Client: The target is bacterioferritin: MVQKASSKLTDMLNKAIAREIQVSVQYMWQHVMAKGMNSAEVAEVFEEVAISEMKHAEKIAERIFYFDITPTTKPDPIKVGGTLAEMLEADAKAEEEAIDLYKQIIKQADSEGDSTTRLLFEQILADEEEHHDRFTTLLGK

The starting nanobody is: EVQLVESGGGLVQAGESLRLSCAASGSISSAYAVGWYRQPPGKQREGVAAITRNDRTEYAESVKGRFAISKANAKNTVYLQMNSLRPEDTAVYYCKVSLRRGSYWGQGTQVTVSS

Structure prediction before any mutation:
């Protein structure tokens, strides 16, 4: 049987895409805006994570398009500016929200027998937990 | 693990120049940043200069225009050219390499600038 997805699951996938678009722009802008001697390492982490988040957006969009649903192009609200610590705090919170959402998507995909969506989000979730760990570790500096 | 060995420190007169070198035991081309920090006598360690993997340089305000950081990725070496030295530049200078898995520090080299 060809895998199909409920509207509940595809709505959650578009919510994930909106979040991924948001943070890819947010982290890239933070990379640009973080200046000074104390920001050199952190600015490069922002760039690396921003690129990772855009690749997540691509993979989720490919999956929802497999279900013949047009992926959203509207990002969640983008939060830039502030001190380096404020940037890292906003980013750590954004990662926590994604971790919670992606755990829900994994449960929903599993309940529908959608092993491919489940595996995709398990892989993405691992990346988000790594991002969260990096941002919270950098805050302790 | 990356090991870092600083060299080039010493005693100099105010207004003179020194060039510090930091040799890394492994590749630094993928490091997020490589840089120099210093600890003046009785004070906390402070940042001096950094160069990122994208070759963006950052300097402390107190050294801008006098110090220049560079790296030679092929030699796994970071340099700090220190010109127009002042007594307040007296410190132990440390090399730092920031990698994905963590940061590594050298043992330090003493720079003493007499008036």
């Amino acid at each position: 049987m060809v895998q199909k997805a409920s509207s509940k699951l595809t709505d959650m996938l578009n919510k994930a895409i909106a979040r991924e678009i948001q943070v890819s722009v947010q982290y890239m802008w933070q990379h640009v805006m973080a200046k000074g001697m104390n920001s050199a390492e952190v600015a490069e982490v922002f760039e690396e994570v921003a690129i990772s988040e855009m690749k997540h957006a691509e993979k989720i969009a490919e999956r929802i398009f497999y279900f013949d649903i047009t992926p959203t192009t509207k990002p969640d609200p983008i939060k830039v500016g502030g001190t380096l610590a404020e940037m890292l705090e906003a980013d750590a919170k954004a990662e926590e929200e994604a971790i919670d959402l992606y755990k829900q998507i994994i449960k929903q995909a599993d309940s529908e027998g959608d092993s491919t969506t489940r595996l995709l989000f398990e892989q993405i979730l691992a990346d988000e937990e790594e991002h969260h760990d990096r941002f919270t570790t950098l805050l302790g500096k | 693990e990356v090991q870092l060995v600083e060299s080039g420190g010493g005693l100099v007169q105010a207004g003179e120049s020194l060039r510090l070198s930091c040799a890394a035991s492994g590749s630094i081309s993928s490091a997020y940043a490589v840089g120099w920090y210093r600890q003046p006598p009785g004070k906390q360690r402070e940042g001096v200069a950094a160069i990122t993997r994208n070759d963006r340089t950052e300097y402390a305000e107190s050294v801008k225009g006098r110090f220049a950081i560079s790296k030679a990725n092929a030699k796994n070496t970071v340099y700090l050219q220190m010109n127009s030295l002042r007594p307040e530049d007296t410190a132990v200078y440390y090399c730092k390499v920031s990698l994905r898995r963590g940061s590594y520090w050298g043992q330090g080299t003493q720079v003493t600038v007499s008036s």

Where do they meet?

Consultant: At a largely helical, acidic patch. Target E41, E44, E47, E48 and E130 lie beside a stretch running from H31 to A40, which offers exposed backbone and the M37 side chain. Binder Y32 lies across the glutamates, CDR2 spans both areas, and CDR3 reaches E41, E48 and E130. Numbering is sequential along each chain, not an antibody scheme. Every structure and binding verdict here is computed rather than measured.

Client: Does the N54→S variant gain or lose affinity?

Consultant: It gains predicted affinity. In CDR2, N54 hydrogen-bonds to target E44 and E47, while serine keeps only E44. However, binder T52 gains a hydrogen bond to E44, and R56 gains one to the target's H31 backbone. The smaller residue may let the loop settle closer. This variant becomes the incumbent.

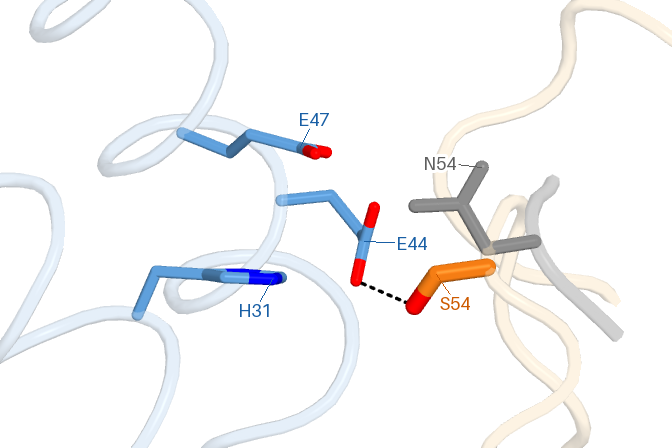
N54→S near target H31, E44 and E47, with the old side chain gray, the new one orange and target residues blue. Dashes in these pictures mark polar contacts in a single prediction; a bond that most other predictions lack is treated as absent in the text.

Client: Which binds more tightly, E58→D + K96→Y or the incumbent?

Consultant: The incumbent, by a wide predicted margin. Binder E58 rests against target K35, G36 and M37 and hydrogen-bonds to the G36 backbone, while K96 only grazes E41. The variant has no reliable docking. Aspartate may be too short, but the tyrosine could equally be responsible.

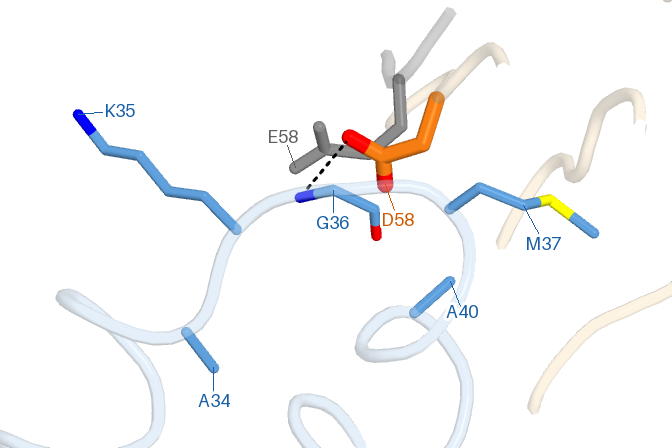
E58→D beside target K35, G36 and M37.

Client: Does S54→A + R56→W + E58→N make the binder stick better?

Consultant: No, predicted binding is far worse, with no dependable pose. The mutations remove the serine hydroxyl that bonds to target E44, the arginine that bonds to the backbone of H31, V32 and A34, and the glutamate at G36. Their effects can't be separated.

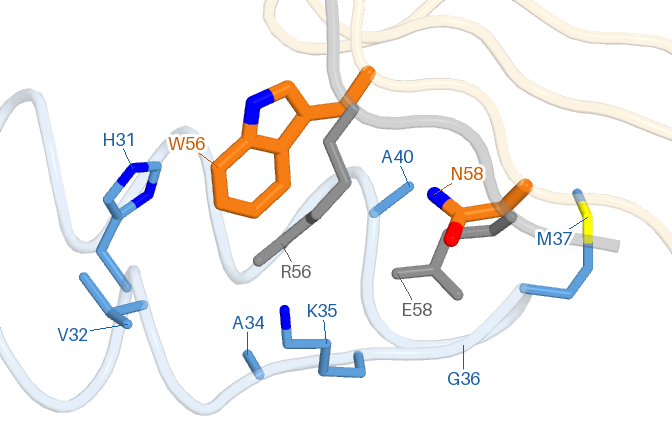
R56→W and E58→N near target H31, V32 and A34 through M37.

Client: Is A50→L + E58→Q + Y59→S stickier?

Consultant: No, it is predicted to be far less sticky. All three binder positions touch target M37, though Y59 only just. Leucine might crowd the methionine where alanine fits, but the model can't place this variant convincingly, so that is a guess.

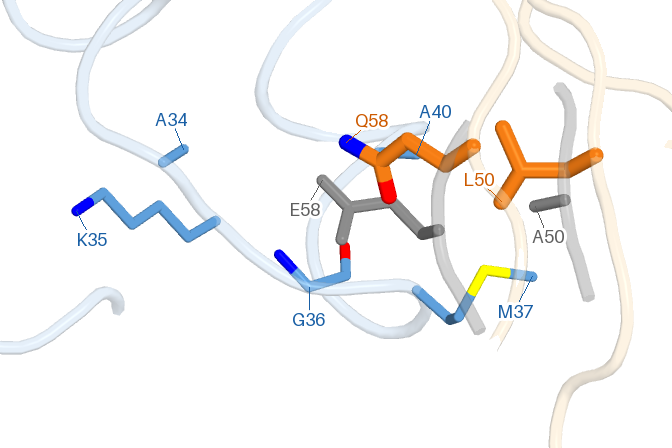
A50→L and E58→Q around target G36, M37 and A40.

Client: What is the effect of R56→S?

Consultant: Negative, and strongly so in the prediction. Serine makes no lasting target contact, and binder T52 loses its bond to E44. Arginine's long arm and hydrogen-bond donors apparently suit the backbone of target H31, V32 and A34, despite the like charge of K35 nearby.

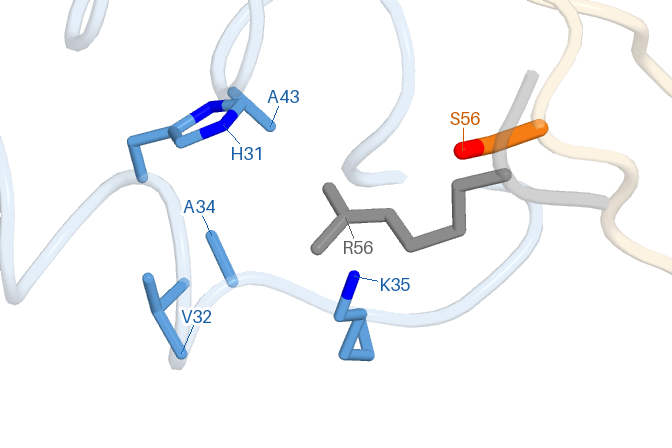
R56→S near target H31, V32, A34 and K35.

Client: True or false: S98→N + S103→D changes binding very little.

Consultant: False; predicted binding improves. In CDR3, N98 packs against and hydrogen-bonds to target E41, just as serine does. S103 only brushes E41, whereas D103 forms a salt bridge with target K141, at the price of sitting near E41's negative charge. The bridge is a plausible reason, though neither mutation is isolated. Both carry forward.

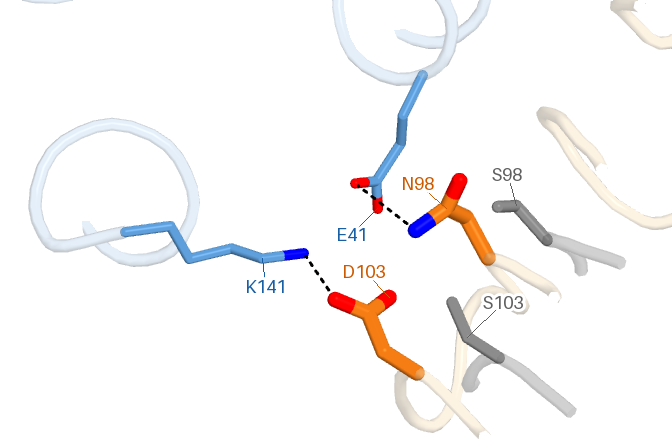
S98→N and S103→D with target E41 and K141.

Client: Does E58→W + Y59→Q + R100→K gain or lose affinity?

Consultant: It gains, by prediction. W58 gives up the hydrogen bond to target G36 but lays a broad ring against K35, G36 and M37. Q59 has no steady contact. K100 keeps the E130 salt bridge, drops the one to E48, and avoids arginine's closeness to positive target R134. Binder S54 adds a backbone bond to E44 and R56 bonds to the V32 backbone, while T52 loses its E44 bond. Better packing and less repulsion may both contribute. All three mutations join the incumbent.

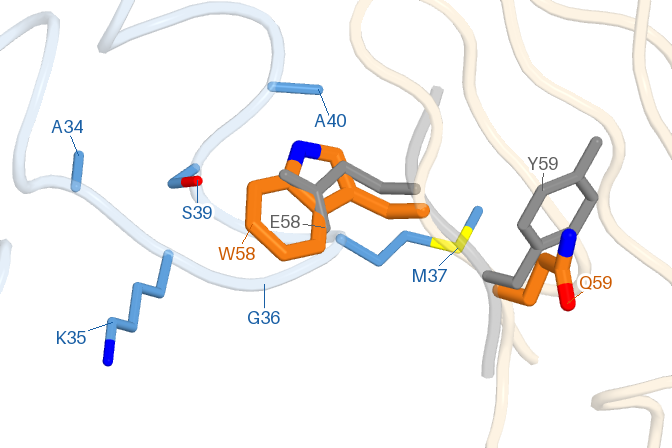
E58→W and Y59→Q beside target K35, G36 and M37.

Client: Between R53→Q + S54→N + W58→S and the incumbent, which binds more tightly?

Consultant: The incumbent is predicted to be far tighter, and the variant finds no trustworthy pose. It gives up the charge behind R53's salt bridge to target E48, the serine at E44, and the ring against K35 through M37. Any of these could matter.

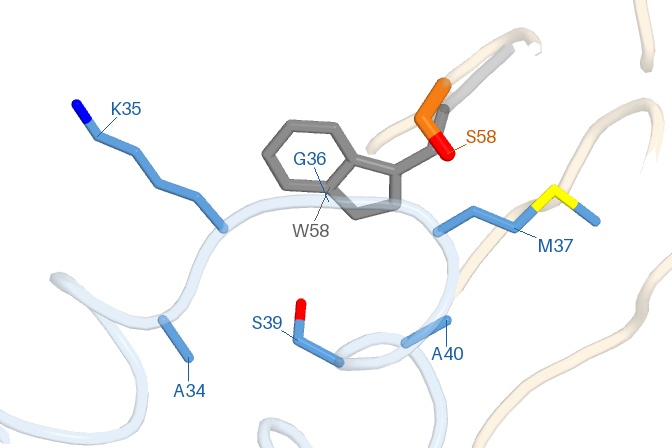
W58→S laid onto the incumbent's pose, near target K35, G36 and M37.

Client: Does T52→L help it stick?

Consultant: No, predicted binding is far worse, and the docking becomes uncertain. Binder T52 nestles against target A40 and E44. Leucine is larger and lacks the hydroxyl, so I infer a snug, partly polar spot that it fits poorly.

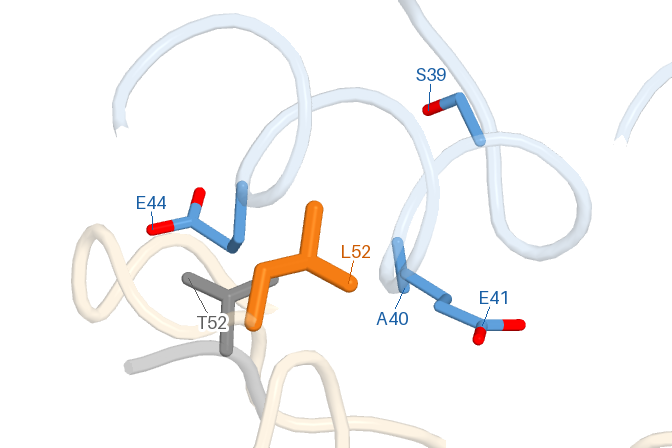
T52→L laid onto the incumbent's pose, near target A40 and E44.

Client: Does D103→E make it stickier?

Consultant: No, less sticky in the model. Glutamate keeps both the salt bridge to target K141 and the proximity to E41, and binder N98 even gains a hydrogen bond to E41. The contacts don't explain the loss.

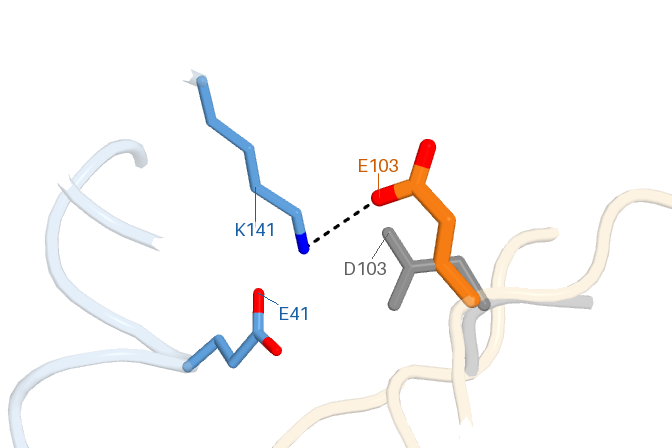
D103→E with target E41 and K141.

Client: What is the effect of S54→Y + D103→H?

Consultant: Sharply negative, as computed, with no credible pose. A bulky ring replaces the small serine at target E44, and histidine removes the negative charge paired with K141. Either could be responsible.

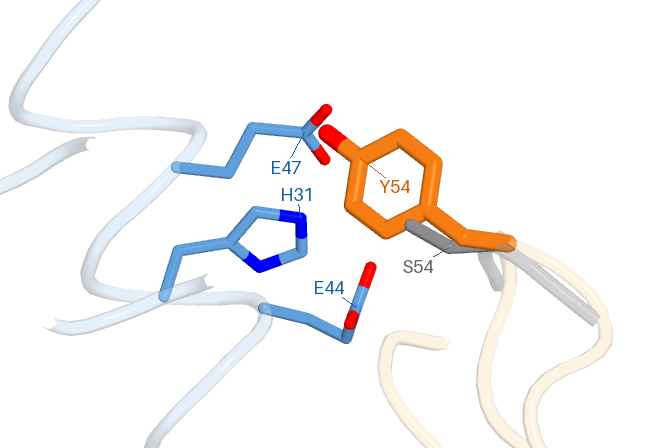
S54→Y laid onto the incumbent's pose, near target H31, E44 and E47.

Client: True or false: R56→W alone changes little.

Consultant: False; predicted binding deteriorates badly. In this incumbent, R56 bonds to the backbone of target H31 and V32 and forms a salt bridge with E44. Tryptophan instead leans on K35 and G36, and binder W58 loses its K35 contact. As with serine, the arginine's polar links seem hard to replace.

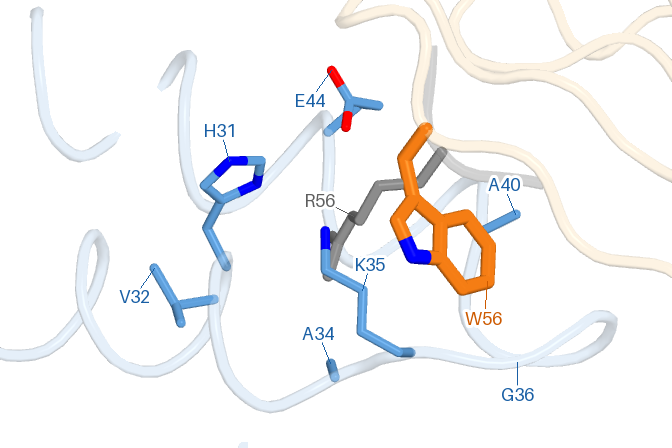
R56→W among target H31, V32, K35, G36 and E44.

Client: Does A33→I + K100→S gain or lose affinity?

Consultant: It loses a great deal of predicted affinity and can't be placed reliably. In CDR1, A33 sits against target A40, where isoleucine may not fit, and serine can't replace K100's salt bridge to E130. The blame can't be assigned.

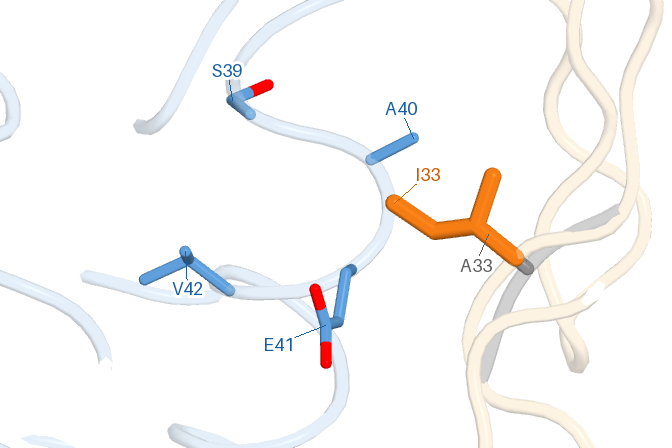
A33→I laid onto the incumbent's pose, near target A40 and E41.

Client: Which is tighter, A33→I + R56→I or the incumbent?

Consultant: The incumbent, by far, in the prediction. The variant has no settled pose. Besides adding bulk at target A40, it puts a nonpolar side chain where arginine bonds to H31, V32 and E44, so it says little about position 33 alone.

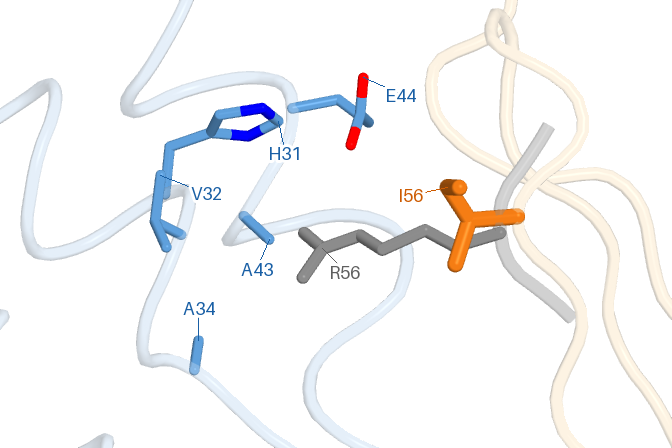
R56→I laid onto the incumbent's pose, near target H31, V32 and E44.

Client: Does S54→I + R56→G stick better?

Consultant: No, it is modelled as far worse, without a convincing pose. Neither replacement can offer a side-chain bond to target E44, and glycine also gives up the arginine's reach to the H31 and V32 backbone.

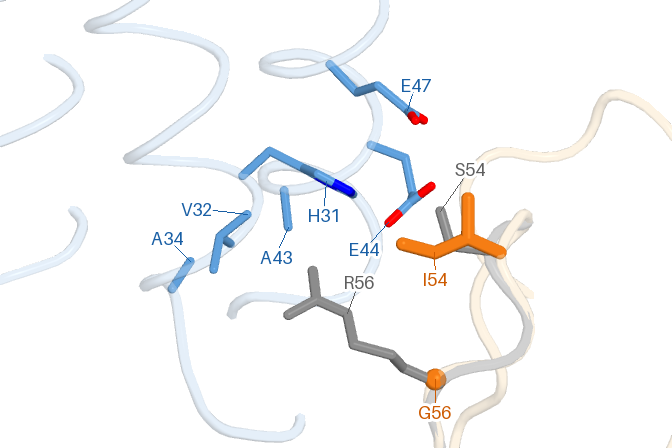
S54→I and R56→G laid onto the incumbent's pose, near target H31, V32 and E44.

Client: Is Y32→F + S54→K stickier?

Consultant: No, much less sticky by prediction. Binder Y32 lies on target E41, E44, V45 and E48 and hydrogen-bonds to E48. Phenylalanine lacks that hydroxyl and touches E41, V45 and R134 instead. K54 trades serine's bonds to E44 for packing there and a salt bridge to E47, which R56 also reaches. Meanwhile R53 loses its packing on E44, R56 its V32 bond, and W58 its K35 contact. The new charge pairs apparently don't pay for the rearrangement.

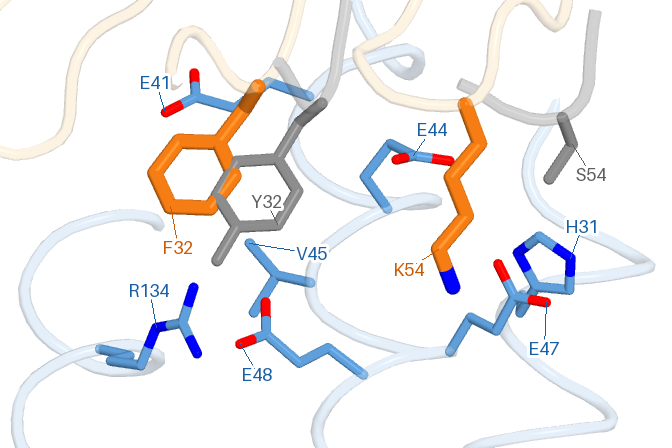
Y32→F and S54→K with target E41, E44, V45, E47, E48 and R134.

Client: What is the effect of A50→K?

Consultant: Negative, in the model. Alanine simply touches target M37. Lysine keeps that contact, bonds to the M37 backbone and forms a salt bridge with E41, while binder K100 gains one with E48. But binder Y37 loses M37, and A33 shifts from A40 to E41. The long side chain probably disturbs close packing.

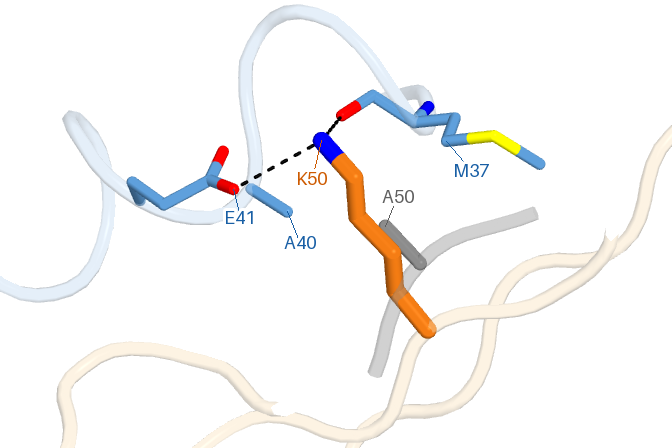
A50→K with target M37, A40 and E41.

Client: Which design comes out best overall?

Consultant: The one carrying N54→S + E58→W + Y59→Q + S98→N + R100→K + S103→D. It is predicted to bind far better than the start, with a confidently modelled interface.

Its sequence is: EVQLVESGGGLVQAGESLRLSCAASGSISSAYAVGWYRQPPGKQREGVAAITRSDRTWQAESVKGRFAISKANAKNTVYLQMNSLRPEDTAVYYCKVNLKRGDYWGQGTQVTVSS

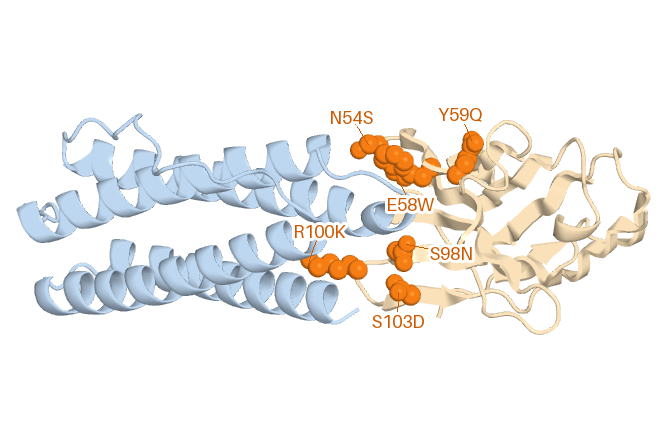
The final complex, with the target pale blue, the binder pale orange and side chains that differ from the start as orange spheres.

Client: So what does this target want from a binder?

Consultant: The predictions favor a close-fitting CDR2. The clearest single-mutation evidence supports arginine at binder 56, reaching the target's H31 and V32 backbone and E44, along with compact, polar T52 and S54 at E44. They also prefer alanine to lysine at 50, against M37, and aspartate to glutamate at 103, opposite K141.

Other preferences rest on combined mutations: Y32 and R53 engaging target E48, a small A33 against A40, W58 along K35 through M37, N98 at E41, and K100 paired with E130.

The predictions argue against replacing R56 and against extra bulk at 50, 52 or 54. Adding positive charge just because the patch is acidic also fares poorly, since the lysines at 50 and 54 form salt bridges in variants that are still predicted to bind worse.